Researcher: The target is an ABM domain-containing protein from Alphaproteobacteria, possibly a single domain of it.

Target sequence: MLDELKVKLKKMEIKMPVLMVRGDVEDFDRWREVFDENAGARTAHGCQRVRRFRSTENPNHLLILFDWDTEENAKAFSASPQLARTQAKAGILPGRETAFFEEF

Starting binder sequence: SPNSPNLTPEDKQLIAEKYAMNMRKLRSLQRQEKNLMGFIAAETDEEIKADMQALLARKRKAMAETIEILKILAAQ

Predicted starting complex, target first:
């Protein structure tokens, strides 16, 4: 096998980035309905999996982990006008935290 | 060809792993393309539609690149 091919193949590391979103919503049931309606758009943009957690002490405080095919696609979706239209209906309060992680 | 006959077992394993990885990537991109085409067809907001069409073009480029990699790996 060509040395050039081996170098290229070793650079093909699959990293499945995890976007963490933590924040507060005005109304959990309204947020949930809007979030569920948006599942198809997330998948079409490259989201692979979602895990959702609700604070046991504050039921309107949420932690969400999104598995994405690429960080670029996660950022593009986060900035998209489609998501902006969806989020306008969801009642998300200021102070939302986001960060990227990798599973180990 | 003189470049093919001397693959080590490690080389064969690497090629097989990367072939499988790229096949999974291609299948995921195909599902994304199909879903996105449906969203584009249903969308009435022209700015959102144009953004989705640009995304579709980027996905098709990634699909073509993935197919090219698969052809190279299959030729080994």
């Amino acid at each position: 096998m060509l040395d050039e091919l081996k170098v290229k193949l070793k650079k093909m590391e699959i990293k499945m980035p995890v976007l963490m979103v933590r924040g507060d919503v005005e109304d959990f049931d309204r947020w949930r309905e809007v979030f569920d309606e948006n599942a198809g758009a997330r998948t079409a943009h490259g989201c692979q999996r979602v895990r959702r957690f609700r604070s046991t002490e504050n039921p309107n405080h949420l932690l969400i982990l999104f598995d994405w095919d690429t960080e670029e696609n996660a950022k593009a979706f986060s900035a998209s006008p489609q998501l902006a239209r969806t989020q306008a209906k969801a009642g998300i309060l200021p102070g939302r935290e986001t960060a990227f992680f990798e599973e180990f | 060809s003189p470049n093919s006959p001397n693959l080590t077992p490690e080389d064969k394993q690497l090629i097989a792993e990367k072939y499988a990885m790229n096949m999974r990537k291609l299948r995921s991109l195909q599902r994304q393309e199909k879903n996105l085409m449906g969203f584009i067809a249903a969308e009435t907001d022209e700015e959102i539609k144009a953004d989705m069409q640009a995304l579709l073009a980027r996905k098709r480029k990634a699909m073509a690149e993935t197919i090219e990699i698969l052809k190279i790996l299959a030729a080994q």

Modeller: Every structure and effect on binding here comes from computation, not experiment.

Researcher: Is the first candidate, with K59D in the binder's second helix, predicted to bind worse?

Modeller: Yes, far worse. K59 hydrogen-bonds to the backbone of target A44 and rests against H45. With aspartate, no reliable pose emerges. A short, negative side chain probably cannot replace lysine's reach or donate that hydrogen bond.

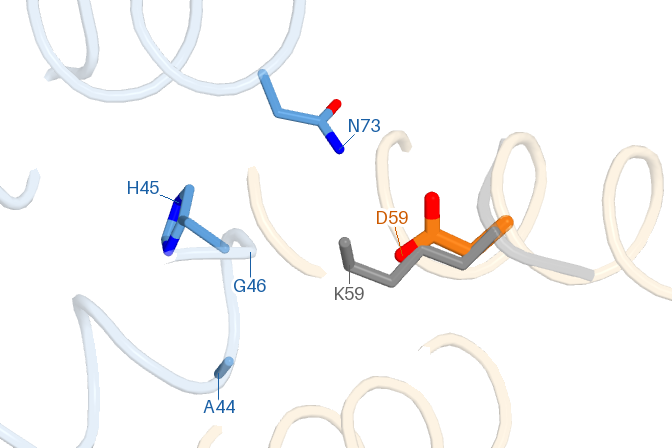
K59D laid onto the earlier design's pose near target A44, H45, G46 and N73, with the old side chain gray, the new one orange and target residues blue. Dashes in these pictures mark polar contacts in a single prediction; some don't hold up in repeat predictions, and the text doesn't count them.

Researcher: Does I48L, in the same helix, reduce predicted affinity?

Modeller: Yes, sharply. I48 sits against target P81, Q82 and R85, while the leucine candidate has no convincing placement. Leucine is similarly greasy but branches farther from the backbone, so shape seems to matter here.

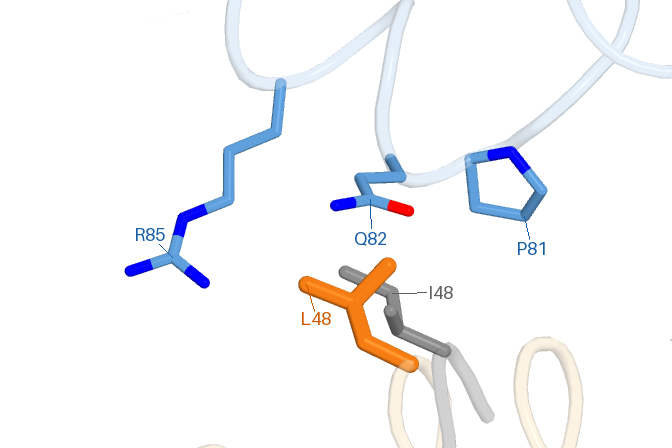
I48L beside target P81, Q82 and R85.

Researcher: Would R31F, in the first helix, bind less well than the starting design?

Modeller: No, it is expected to bind better. Arginine has no steady contact, whereas phenylalanine lies against target T43, plausibly covering its methyl group. R31F is carried forward.

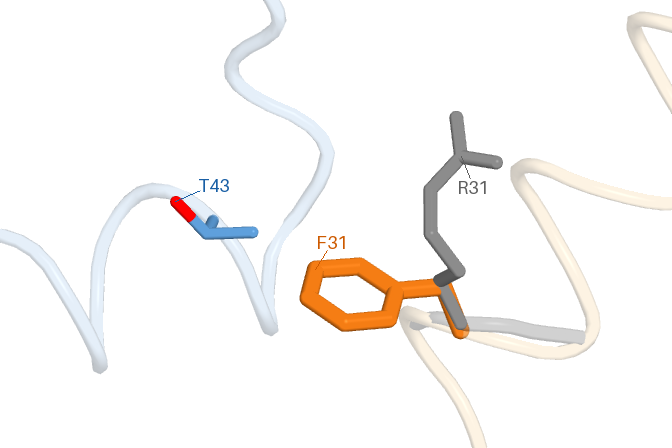
R31F beside target T43.

Researcher: True or false: R24E with F39A, both in the first helix, would boost affinity.

Modeller: False; predicted affinity falls steeply, and the pose becomes uncertain. R24 has no lasting contact, but F39 covers target G40, A41 and A44. Such small residues leave room for a ring that alanine cannot fill. That is the likelier cause, though neither change is tried alone.

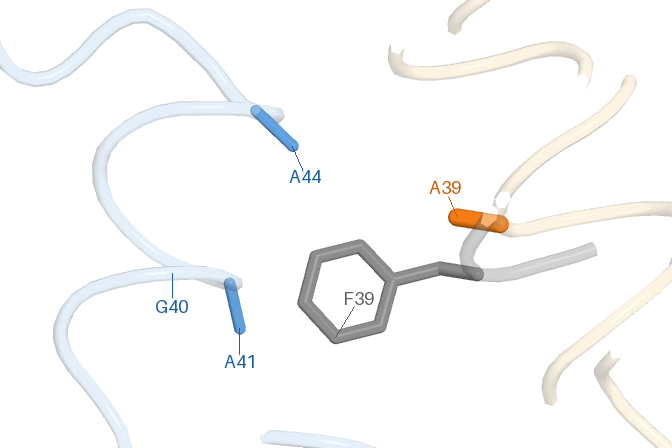
F39A beside target G40, A41 and A44.

Researcher: Is the M21V candidate going to bind worse?

Modeller: Yes, the prediction is worse. From the first helix, M21 reaches target M12 and I14; valine, apparently too short, loses both. Binder L14 also loses target K10, and binder K18 loses its hydrogen bond to the M12 backbone.

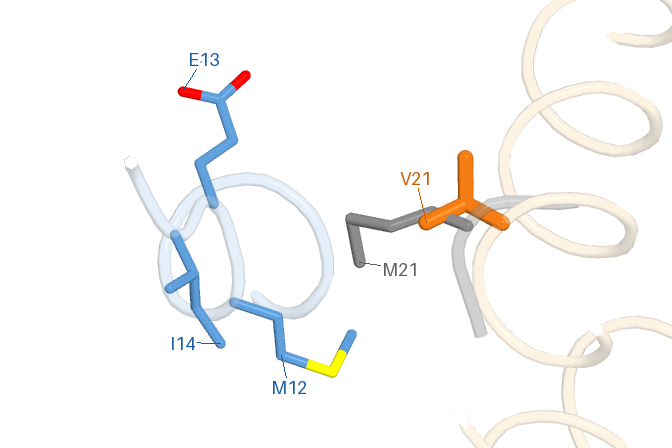
M21V beside target M12, E13 and I14.

Researcher: Does L7K, in the binder's opening loop, reduce affinity?

Modeller: Yes, computed affinity decreases. Neither residue touches the target consistently in this comparison. Binder L14 even gains contact with target K6, and binder K18 a hydrogen bond to the backbone of target L9, so the contacts don't explain the decline.

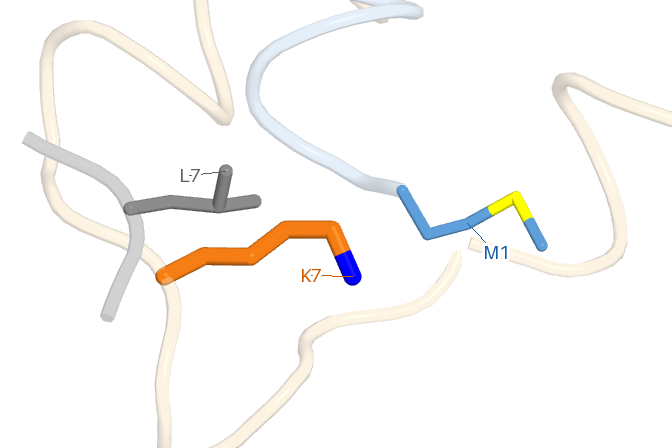
L7K near target M1.

Researcher: Would K59L bind less well than the best design so far?

Modeller: Yes, much less well in the prediction. In the best design so far, K59 hydrogen-bonds to the backbones of target A44 and H45. Leucine's side chain cannot, and the binder finds no dependable position. Since an uncharged replacement also fares badly, aspartate's charge is probably not the whole story.

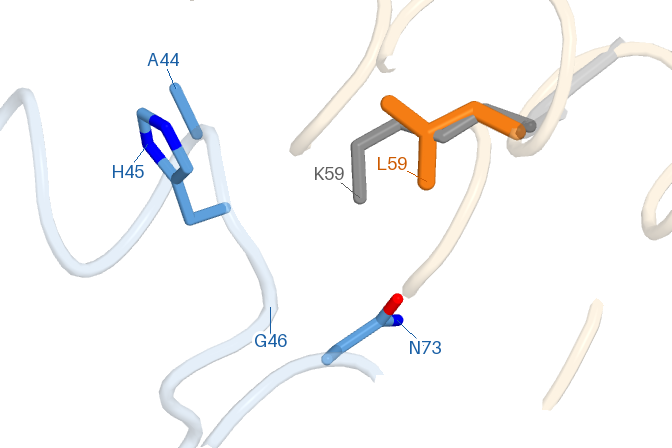
K59L laid onto the earlier design's pose near target A44, H45, G46 and N73.

Researcher: True or false: D11E with L14Y, early in the first helix, would boost affinity.

Modeller: False; modelled affinity drops a long way. D11 forms a salt bridge with target K6, which glutamate gives up while touching L2. Binder L14 lies against target L9 and K10, but tyrosine meets K6 instead. Binder K18 loses its hydrogen bond to target M12, and binder M21 loses M12 and I14. The larger side chains may displace this stretch of helix, though their effects can't be separated.

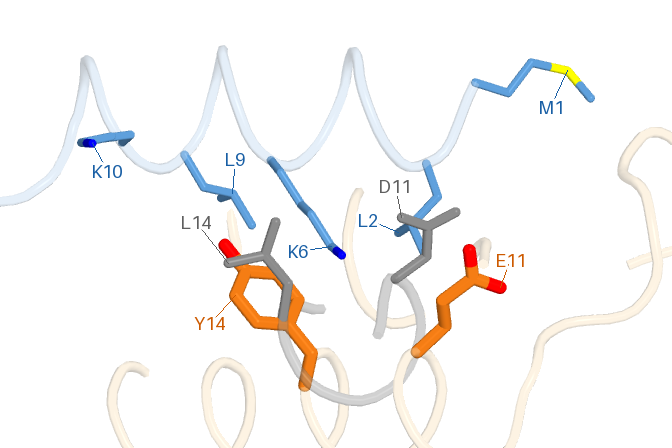
D11E and L14Y beside target M1, L2, K6, L9 and K10.

Researcher: Is a candidate with K59N and L73E, both in the second helix, going to bind worse?

Modeller: Yes, it is predicted to be far worse, with no trustworthy pose. Asparagine can donate hydrogen bonds but may not reach the target backbone as K59 does. Glutamate puts a charge where L73 meets the greasy target L9. Either could contribute.

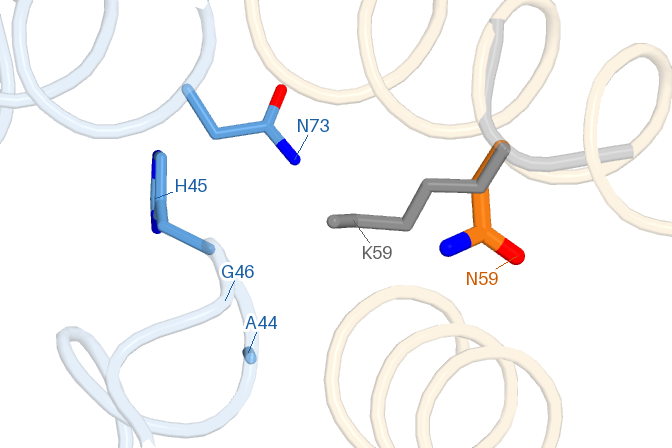
K59N laid onto the earlier design's pose near target A44, H45, G46 and N73.

Researcher: Does L55A, in the second helix, reduce affinity?

Modeller: No, predicted affinity increases. L55 leans on target H45, which alanine only grazes, and binder L36 switches from target A44 to H45. Binder Q32 loses target G46, and K59 keeps its hydrogen bond to A44 but not to H45. Removing bulk may let the helices settle more comfortably around the histidine. L55A joins R31F.

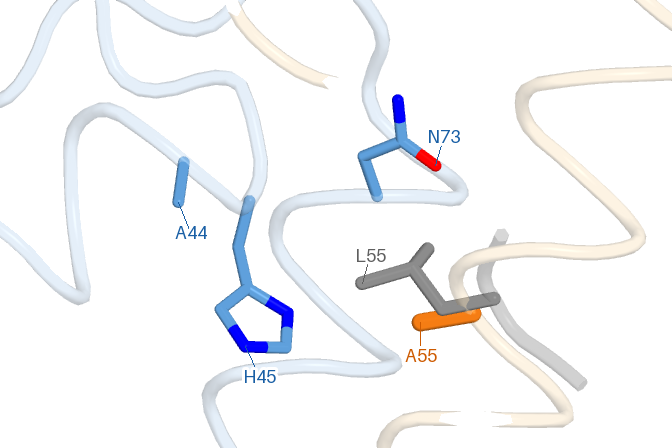
L55A near target A44, H45 and N73.

Researcher: Would D51Y, one turn away, bind less well than the best design so far?

Modeller: Yes, it is expected to bind less well. D51 touches target P81. Tyrosine keeps that contact, adds H45 and S80, and hydrogen-bonds to the backbone of A76. Those gains don't account for the result, and they show that more contact need not mean a better design.

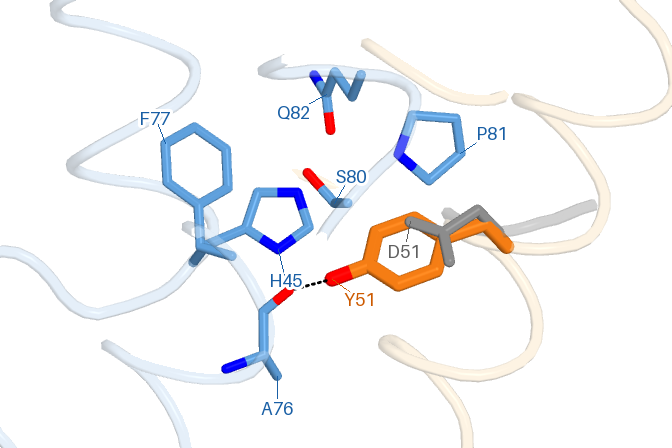
D51Y beside target H45, A76, F77, S80, P81 and Q82.

Researcher: True or false: N35L in the first helix with E47W in the second would boost affinity.

Modeller: True, computed affinity rises. N35 touches target A44, and leucine extends that contact to T43. Tryptophan, like the glutamate it replaces, sits against target P81, and aromatic rings often stack well on proline. Both plausibly add nonpolar coverage, but neither can take the credit alone. Both are kept.

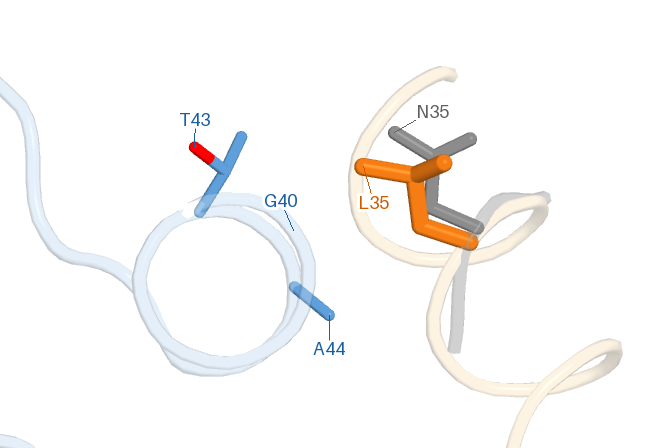
N35L beside target G40, T43 and A44.

Researcher: Is the L7Y candidate going to bind worse?

Modeller: No, about equally in the prediction. Binder L7 now rests on target L2, and tyrosine does likewise, so the ring seems to add little. Leucine stays.

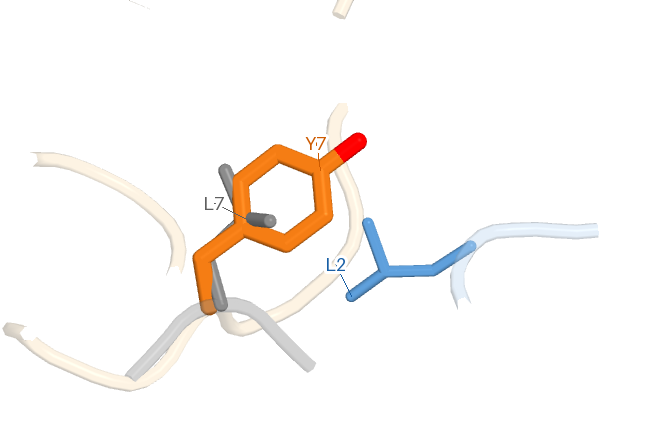
L7Y beside target L2.

Researcher: Does N6W, in the opening loop, together with W47F reduce affinity?

Modeller: No, predicted affinity holds steady. Either residue at binder position 6 only brushes target L2. Phenylalanine keeps tryptophan's contact with target P81, while binder L14 loses target K10. Either ring appears acceptable at 47, although the paired change could mask a difference. Neither change is kept.

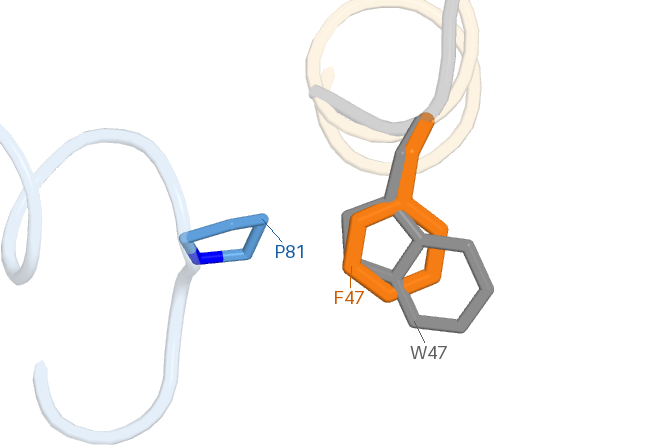
W47F beside target P81.

Researcher: Would N6E bind less well than the best design so far?

Modeller: No, it is expected to bind about as well. Glutamate, like asparagine, scarcely reaches target L2, suggesting that this position is peripheral. Asparagine stays.

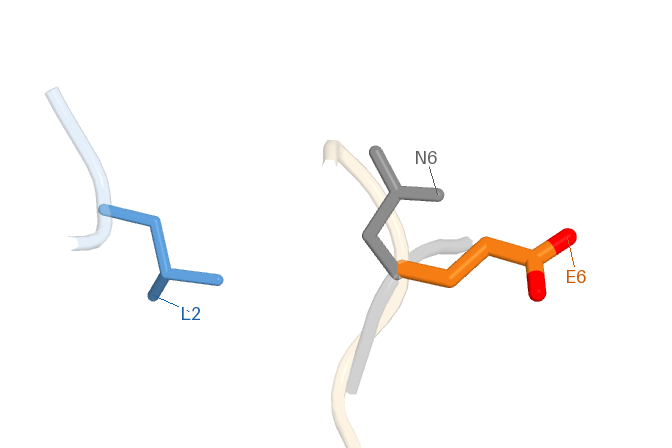
N6E near target L2.

Researcher: True or false: L73W would boost affinity.

Modeller: False; modelled affinity stays about level. Tryptophan keeps leucine's contact with target L9. Nearby, binder D11 and I15 take up target L2 as binder L7 leaves it, D11 loses its packing against target K6, and binder L14 trades target L9 for K6. These shifts may cancel out, and leucine stays.

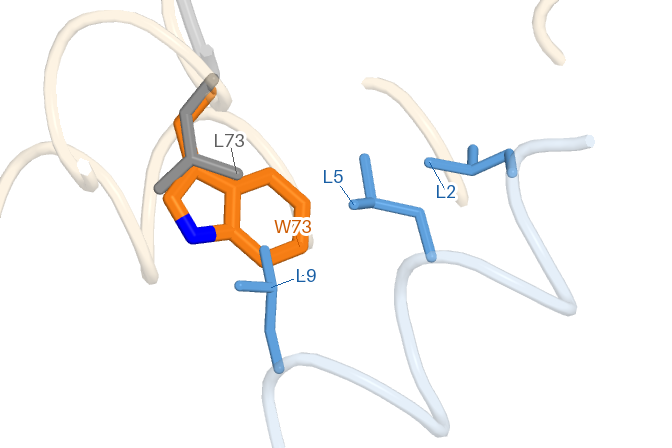
L73W beside target L2, L5 and L9.

Researcher: Which design is best overall?

Modeller: The one carrying R31F, N35L, E47W and L55A. It is predicted to bind far better than the start, with a confidently modelled interface.

Final binder sequence: SPNSPNLTPEDKQLIAEKYAMNMRKLRSLQFQEKLLMGFIAAETDEWIKADMQAALARKRKAMAETIEILKILAAQ

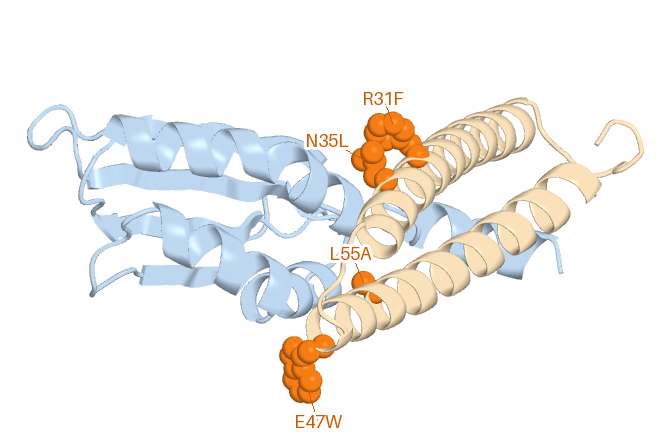
The whole final complex, with the target pale blue, the binder pale orange and side chains that differ from the start as orange spheres.

Researcher: What does this target want from a binder?

Modeller: The predictions favor nonpolar cover over the target helix from G40 to H45, supplied by binder F31, L35, L36 and F39. Beside it, they favor a small residue at binder 55 and lysine at 59, whose long side chain donates a hydrogen bond to the backbone of target A44. Around target P81, Q82 and R85, they favor isoleucine at binder 48 and accept an aromatic ring at 47.

Toward the target's N-terminus, the favored arrangement pairs binder D11 with target K6, sets binder L14 and a hydrophobic residue at 73 against target L9, and uses the long M21 to reach target M12 and I14.

The predictions argue against replacing binder K59, shortening M21, or placing leucine at 48, tyrosine at 51 or lysine at 7. Shrinking F39, enlarging D11 and L14, and putting a charge at 73 also look risky, though that evidence comes only from paired changes.